Researcher: How does a binder grip a surface where greasy side chains lie among acidic ones? That is the problem at this site on an acyl carrier protein from Flavobacteriaceae.

The target is: MISENNISPEKTLTISNAATVAEIQNWLISKISSQLNLSPSDIDITTELATYGLDSMDAVMISGELEDALEIELASTVLWDYPTIESLSAFLYNTINSNE

The starting minibinder is: SPFSPEEQAEIRRELYEAYFDYLLLLREKRKFRRELRELRRILREEPLSEEDREEIEEIIEELKEEIEEIREQMEEVKEIIKSLKDIIEQFQ

Predicted complex (target, then binder):
Amino acid sequence: MISENNISPEKTLTISNAATVAEIQNWLISKISSQLNLSPSDIDITTELATYGLDSMDAVMISGELEDALEIELASTVLWDYPTIESLSAFLYNTINSNE
Amino acid sequence: SPFSPEEQAEIRRELYEAYFDYLLLLREKRKFRRELRELRRILREEPLSEEDREEIEEIIEELKEEIEEIREQMEEVKEIIKSLKDIIEQFQ
């Protein structure tokens, strides 16, 4: 009765700190396809996201959701600096694992 | 188009205002998340009495609730943004 979070009917997508690159990529595919009204199968992880019509505010919103999922702070330029799911997921994986 | 030029301009203005609301909420959430991170650092790294530790843990739970409320508000604004963008796609 105490842990009171408003959980979305669509299951919250959460990435653990032990997440693999593939799990991060799948999370990104799900979020980006939902944001852009695309089928997940239409997204190629090597294609620049702007090709799918992702604009600056889309990028800001996705970065904010990544911050929630990973519990870290990301530069506002992160999707500019890593403009494909492939490059972004590699960066996020390294960031979560802190490059020990 | 089913929308007059005046209606199209108003819908675009509403989208811009929703973007602004989202950015303000995001900024506030980041501020609270930084406060949360600092309190967690204090619990982990500083010598604390049992009483002080319990007080900080209570503040942490309050911050988590505030962050979640902001996340909910951001989801509502995001849904508005999505709806407005879907309408704008019909303007041709």

Modeller: The target's helical M57, V60 and M61 form the nonpolar patch, flanked by D55, D58, E65, E67, D68, E71 and E73. The binder faces it with two helices. All structures and binding outcomes here are computed, not measured.

Researcher: On the binder's first helix, Y19 rests on target M57, and Y22 on M61. Would Y19→V + Y22→W be a stronger or weaker candidate?

Modeller: Weaker, by prediction. V19 still meets M57 and W22 adds target G64, but the binder shifts and its R71 loses target D68. Shrinking one side chain while enlarging its neighbour may spoil the fit.

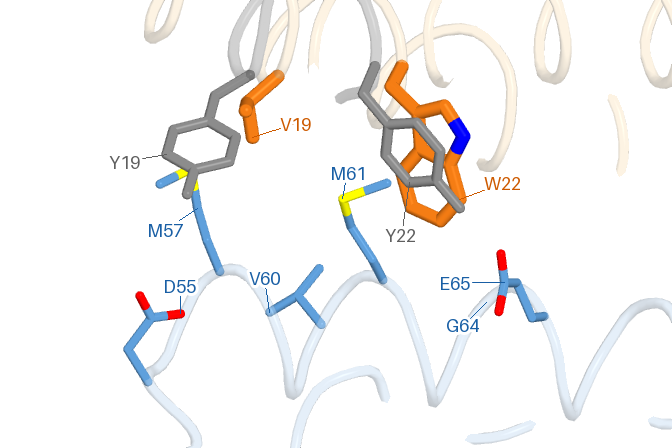
Y19→V + Y22→W near target M57, V60, M61 and G64, with old side chains gray, new ones orange and target residues blue. Each close-up shows one of several predicted models, with close polar atoms joined by dashes; the text counts only contacts that most of the models share.

Researcher: Binder Y16 has no steady contact. Before I order Y16→N + Y19→F, does it hurt binding?

Modeller: No, it is predicted to help greatly, and becomes the parent. F19 covers target V60 as well as M57, which N16 grazes. Binder L15 reaches M57, and Y22 hydrogen-bonds to M61's backbone. A ring without a hydroxyl plausibly suits this greasy patch, though either mutation could be responsible.

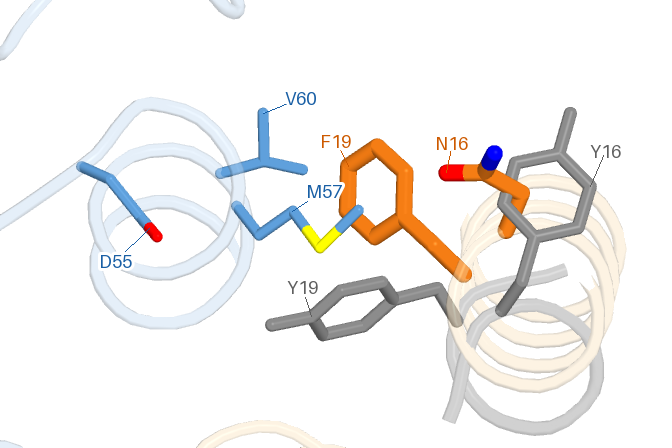
Y16→N + Y19→F beside target D55, M57 and V60.

Researcher: Binder K29 and R34 form salt bridges with target D68 and E73. Does K29→E + R34→N loosen the hold?

Modeller: Yes, the modelled hold is much weaker. The binder moves, N34 has no lasting partner, and E29 sits near D68. Trading attraction for repulsion is a likely cause.

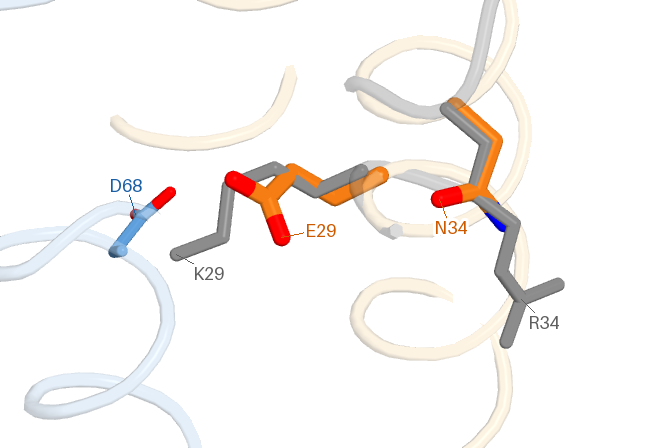
K29→E + R34→N near target D68, with the old binder laid onto the new pose.

Researcher: Binder Y22 holds target M61, R30 meets E67, E73 and L74's backbone, and R37 skims E73. What is expected of Y22→F + R30→K + R37→P?

Modeller: Improved binding is predicted, making this the parent. F22 gives up the hydrogen bond but lies against both V60 and M61. K30 keeps the E67 salt bridge and L74 hydrogen bond, binder R34 settles against E73, and P37 has no steady contact. Wider nonpolar coverage may help, but credit cannot be divided.

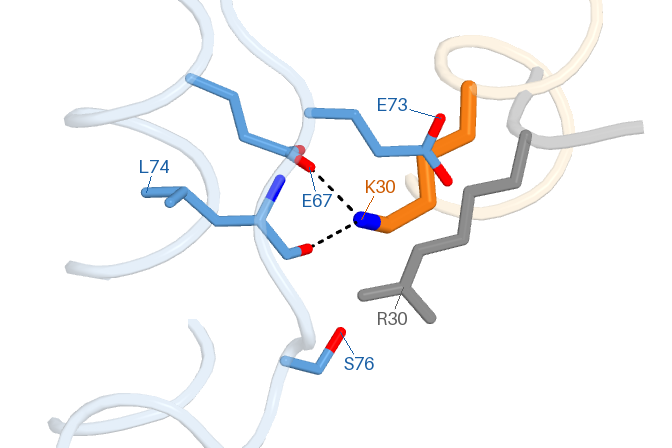
R30→K among target E67, E73, L74 and S76.

Researcher: Binder R40 grazes target E71, while K64, on the second helix, has no regular partner. How would R40→K + K64→R fare?

Modeller: On par with the parent, in the predictions, so neither is kept. K40 forms a salt bridge with E71, and R64 brushes it. An ion pair at the rim may add little because water competes for both charges.

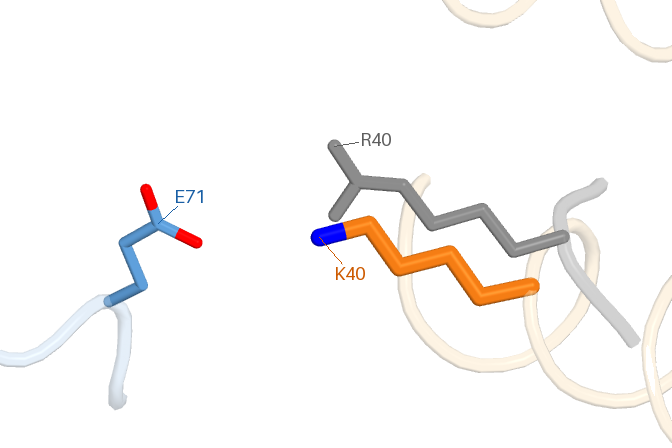
R40→K beside target E71.

Researcher: Neither E69 nor E79 on the binder's second helix steadily touches the target. Is E69→G + E79→D worth it?

Modeller: Not for binding; no real change is expected, and the parent stays. The replacements don't engage the target either.

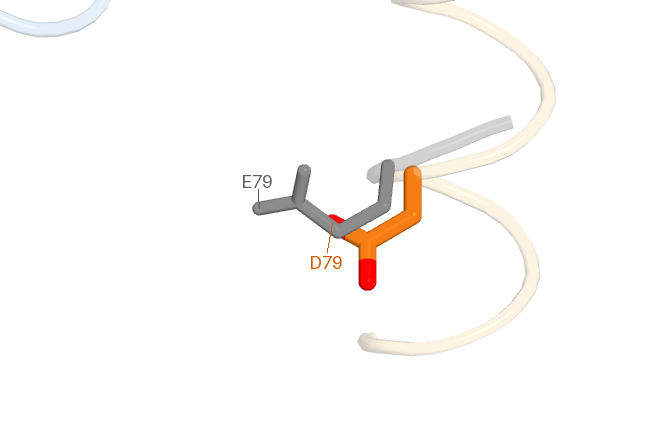
E79→D, with no target residue close enough to draw.

Researcher: Binder F19 covers target M57 and V60, E57 is unengaged, and K85 pairs with D55 and D58. Is F19→W + E57→R + K85→S stronger or weaker?

Modeller: Much weaker, the predictions say. W19 extends to M61 and the pose changes, while R57 and S85 find no stable partners. Lost charge pairing and a bulkier ring are both suspects.

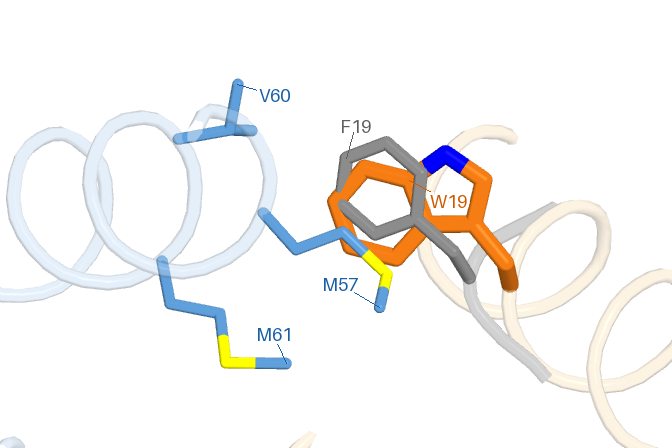
F19→W against target M57, V60 and M61.

Researcher: Binder E75 lies near the like-charged target E65. Changing it along with those same F19 and K85 contacts, does F19→L + E75→K + K85→R hurt?

Modeller: Yes, predicted binding suffers badly. No reliable binding arrangement emerges, so contacts cannot explain why.

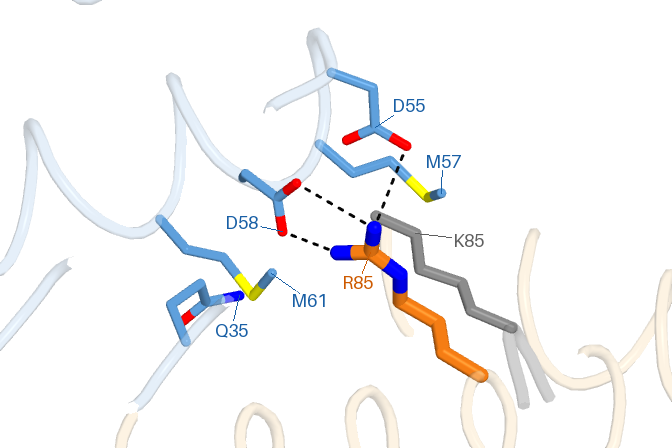
K85→R with target Q35, D55, M57, D58 and M61.

Researcher: Binder F22 lies on target V60 and M61, K30 holds E67 and L74, and R53 is unengaged. Does F22→M + K30→R + R53→S weaken the grip?

Modeller: Yes, sharply, as computed. M22 retains only M61, and S53 stays out of contact. R30 keeps lysine's partners and leans on E73, while binder R34 loses its close fit there. Losing the ring may matter, although the contact changes look modest for such a drop.

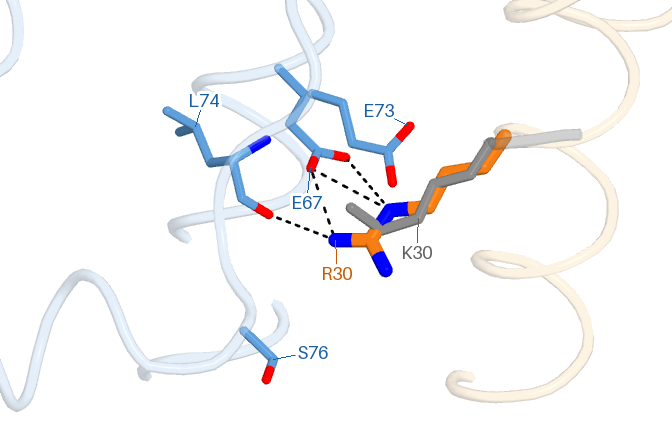
R30 replacing lysine in K30→R, near target E67, E73, L74 and S76.

Researcher: Along the second helix, E75 neighbours target E65, K78 touches M61 and pairs with E65, and K82 hydrogen-bonds to target N37. What about E75→D + K78→N + K82→L?

Modeller: Diminished binding is expected. D75 withdraws from E65, and L82 meets Q35 and M61. N78 still touches M61 but cannot form the salt bridge, which may outweigh those gains.

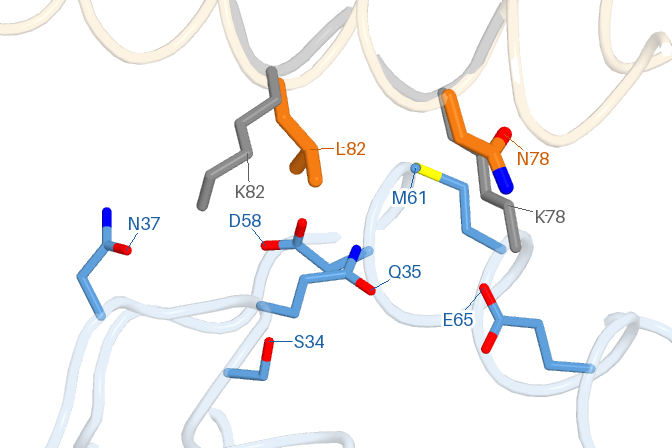
K78→N + K82→L near target Q35, N37, M61 and E65.

Researcher: Binder R33 pairs with target D68, E50 has no steady contact, and K78 spans M61 and E65. How would R33→K + E50→S + K78→E compare?

Modeller: Worse than the parent, by prediction. K33 preserves its salt bridge and S50 remains unengaged. E78 keeps M61 but puts negative charge beside E65, the likeliest cost.

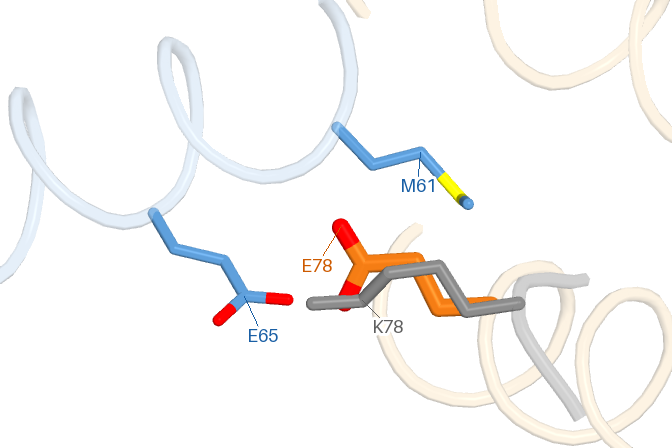
K78→E beside target M61 and E65.

Researcher: Binder F22 covers target V60 and M61, P37 has no partner, and K82 bonds to target N37. Is F22→Y + P37→F + K82→M worthwhile?

Modeller: Yes, a gain is predicted, and it becomes the parent. The binder repositions: Y22 regains M61's backbone, F37 rests against E71 and I72, M82 meets Q35, and binder R40 pairs with E71. F37 may help by burying more surface and removing a helix-straining proline. Since gains accompany both directions of the swap at 22, neither ring is clearly preferable.

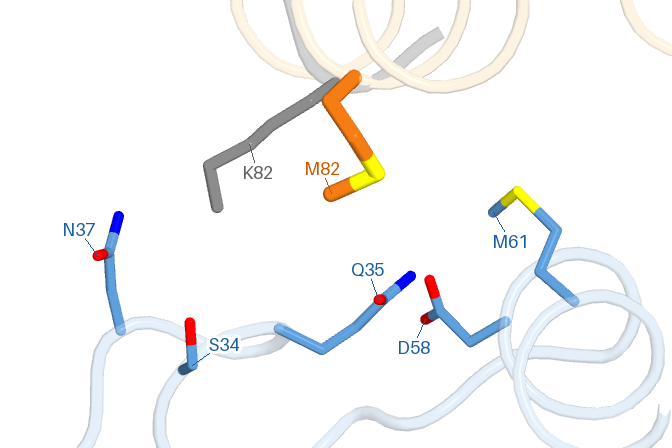
K82→M near target S34, Q35, N37 and M61.

Researcher: Binder N16 grazes target M57, F19 covers M57 and V60, and R33 now pairs with E67 and D68. Is N16→H + F19→W + R33→H stronger or weaker?

Modeller: Weaker, in the model. H16 loses contact, and mostly uncharged H33 only brushes D68. W19 again reaches M61, while binder Y22 loses its hydrogen bond and I81 leaves M61. Crowding and lost salt bridges could both contribute.

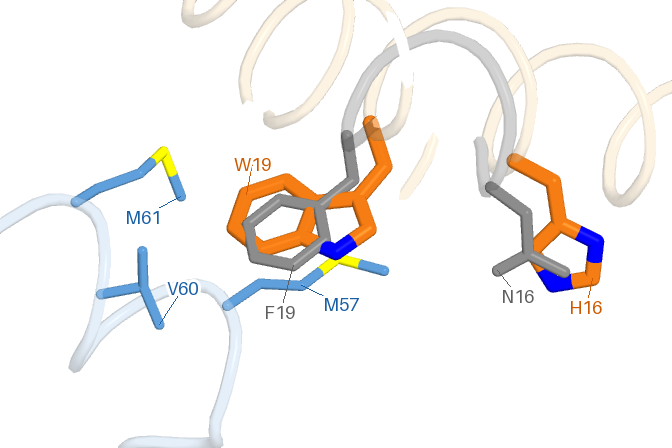
N16→H + F19→W near target M57, V60 and M61.

Researcher: Besides F19 on that patch, binder R34 pairs with target E73, and F37 lies on E71 and I72. Does F19→M + R34→E + F37→N hurt?

Modeller: Yes, computed binding falls. M19 keeps M57 but not V60, E34 touches E73 without a salt bridge, and N37 hydrogen-bonds to E73 instead. That bond apparently cannot repay the lost rings and charge.

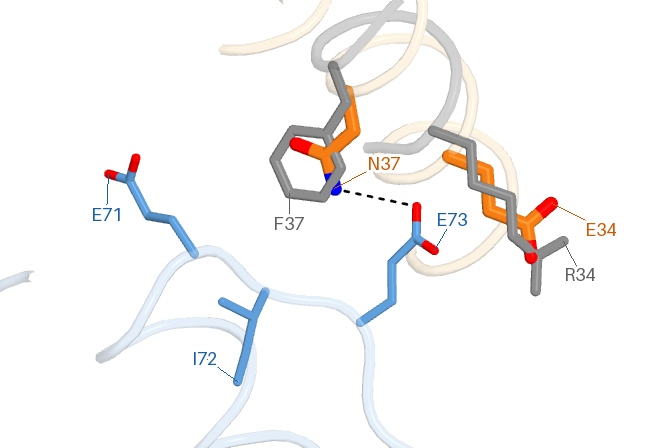
R34→E + F37→N beside target E71, I72 and E73.

Researcher: Binder L15 touches target M57, and E75 is near E65. K78 sits near K31, contacts Q35 and M61, and pairs with E65. Does L15→Y + E75→Y + K78→L reduce the hold?

Modeller: Yes, a large loss is predicted. The binder shifts, with Y15 still on M57, Y75 unengaged and L78 touching only M61. Like asparagine and glutamate, leucine keeps that contact but forfeits the E65 salt bridge, suggesting the positive charge matters.

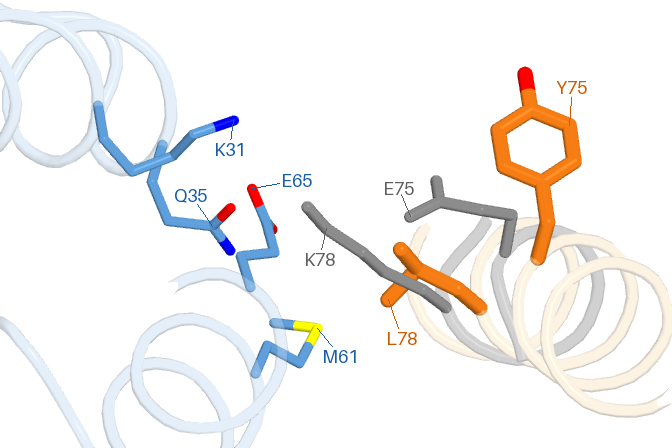
E75→Y + K78→L near target K31, Q35, M61 and E65.

Researcher: Binder F19 covers target M57 and V60, R34 pairs with E73, and K85 with D55 and D58. What is expected of F19→M + R34→V + K85→Y?

Modeller: Greatly diminished binding, by prediction. M19 again misses V60, while V34 and Y85 merely skim the acids. Binder K30 picks up E73, but thinner coverage and lost charges probably dominate.

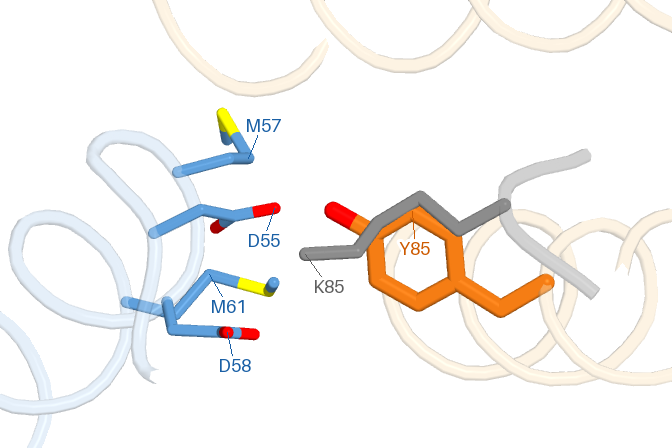
K85→Y near target D55, M57, D58 and M61.

Researcher: Which design comes out best overall?

Modeller: The current parent, with a confidently modelled interface and far better predicted binding than the start. Its net mutations are Y16→N + Y19→F + R30→K + R37→F + K82→M.

Its sequence is: SPFSPEEQAEIRRELNEAFFDYLLLLREKKKFRRELFELRRILREEPLSEEDREEIEEIIEELKEEIEEIREQMEEVKEIIMSLKDIIEQFQ

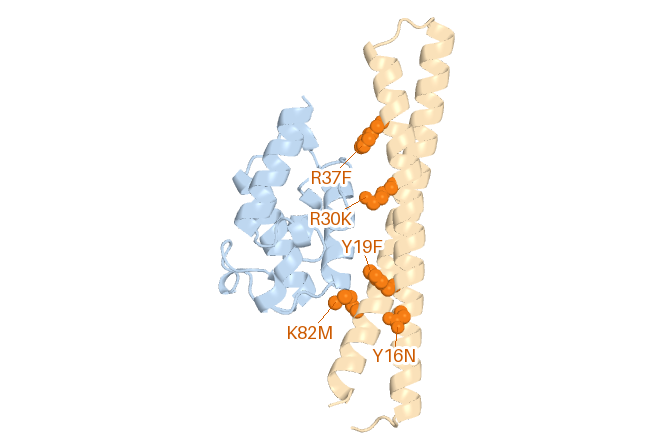
The final complex, target pale blue and binder pale orange, with side chains that differ from the start as orange spheres.

Researcher: So what does this target want from a binder?

Modeller: The predictions favor a nonpolar centre edged with positive charge, though mutations come in groups, so individual preferences are inferences. Over target M57, V60 and M61, they favor binder F19 and tyrosine or phenylalanine at 22, supported by L15 and I81. Binder F37 and M82 extend the contact to target I72 and Q35.

Around that centre, they favor binder K29, K30 and R33 facing target E67 and D68, R34 facing E73, K78 facing E65, and K85 facing D55 and D58. They disfavor acidic or neutral replacements at those charged positions, and tryptophan or non-aromatic side chains at 19 and 22.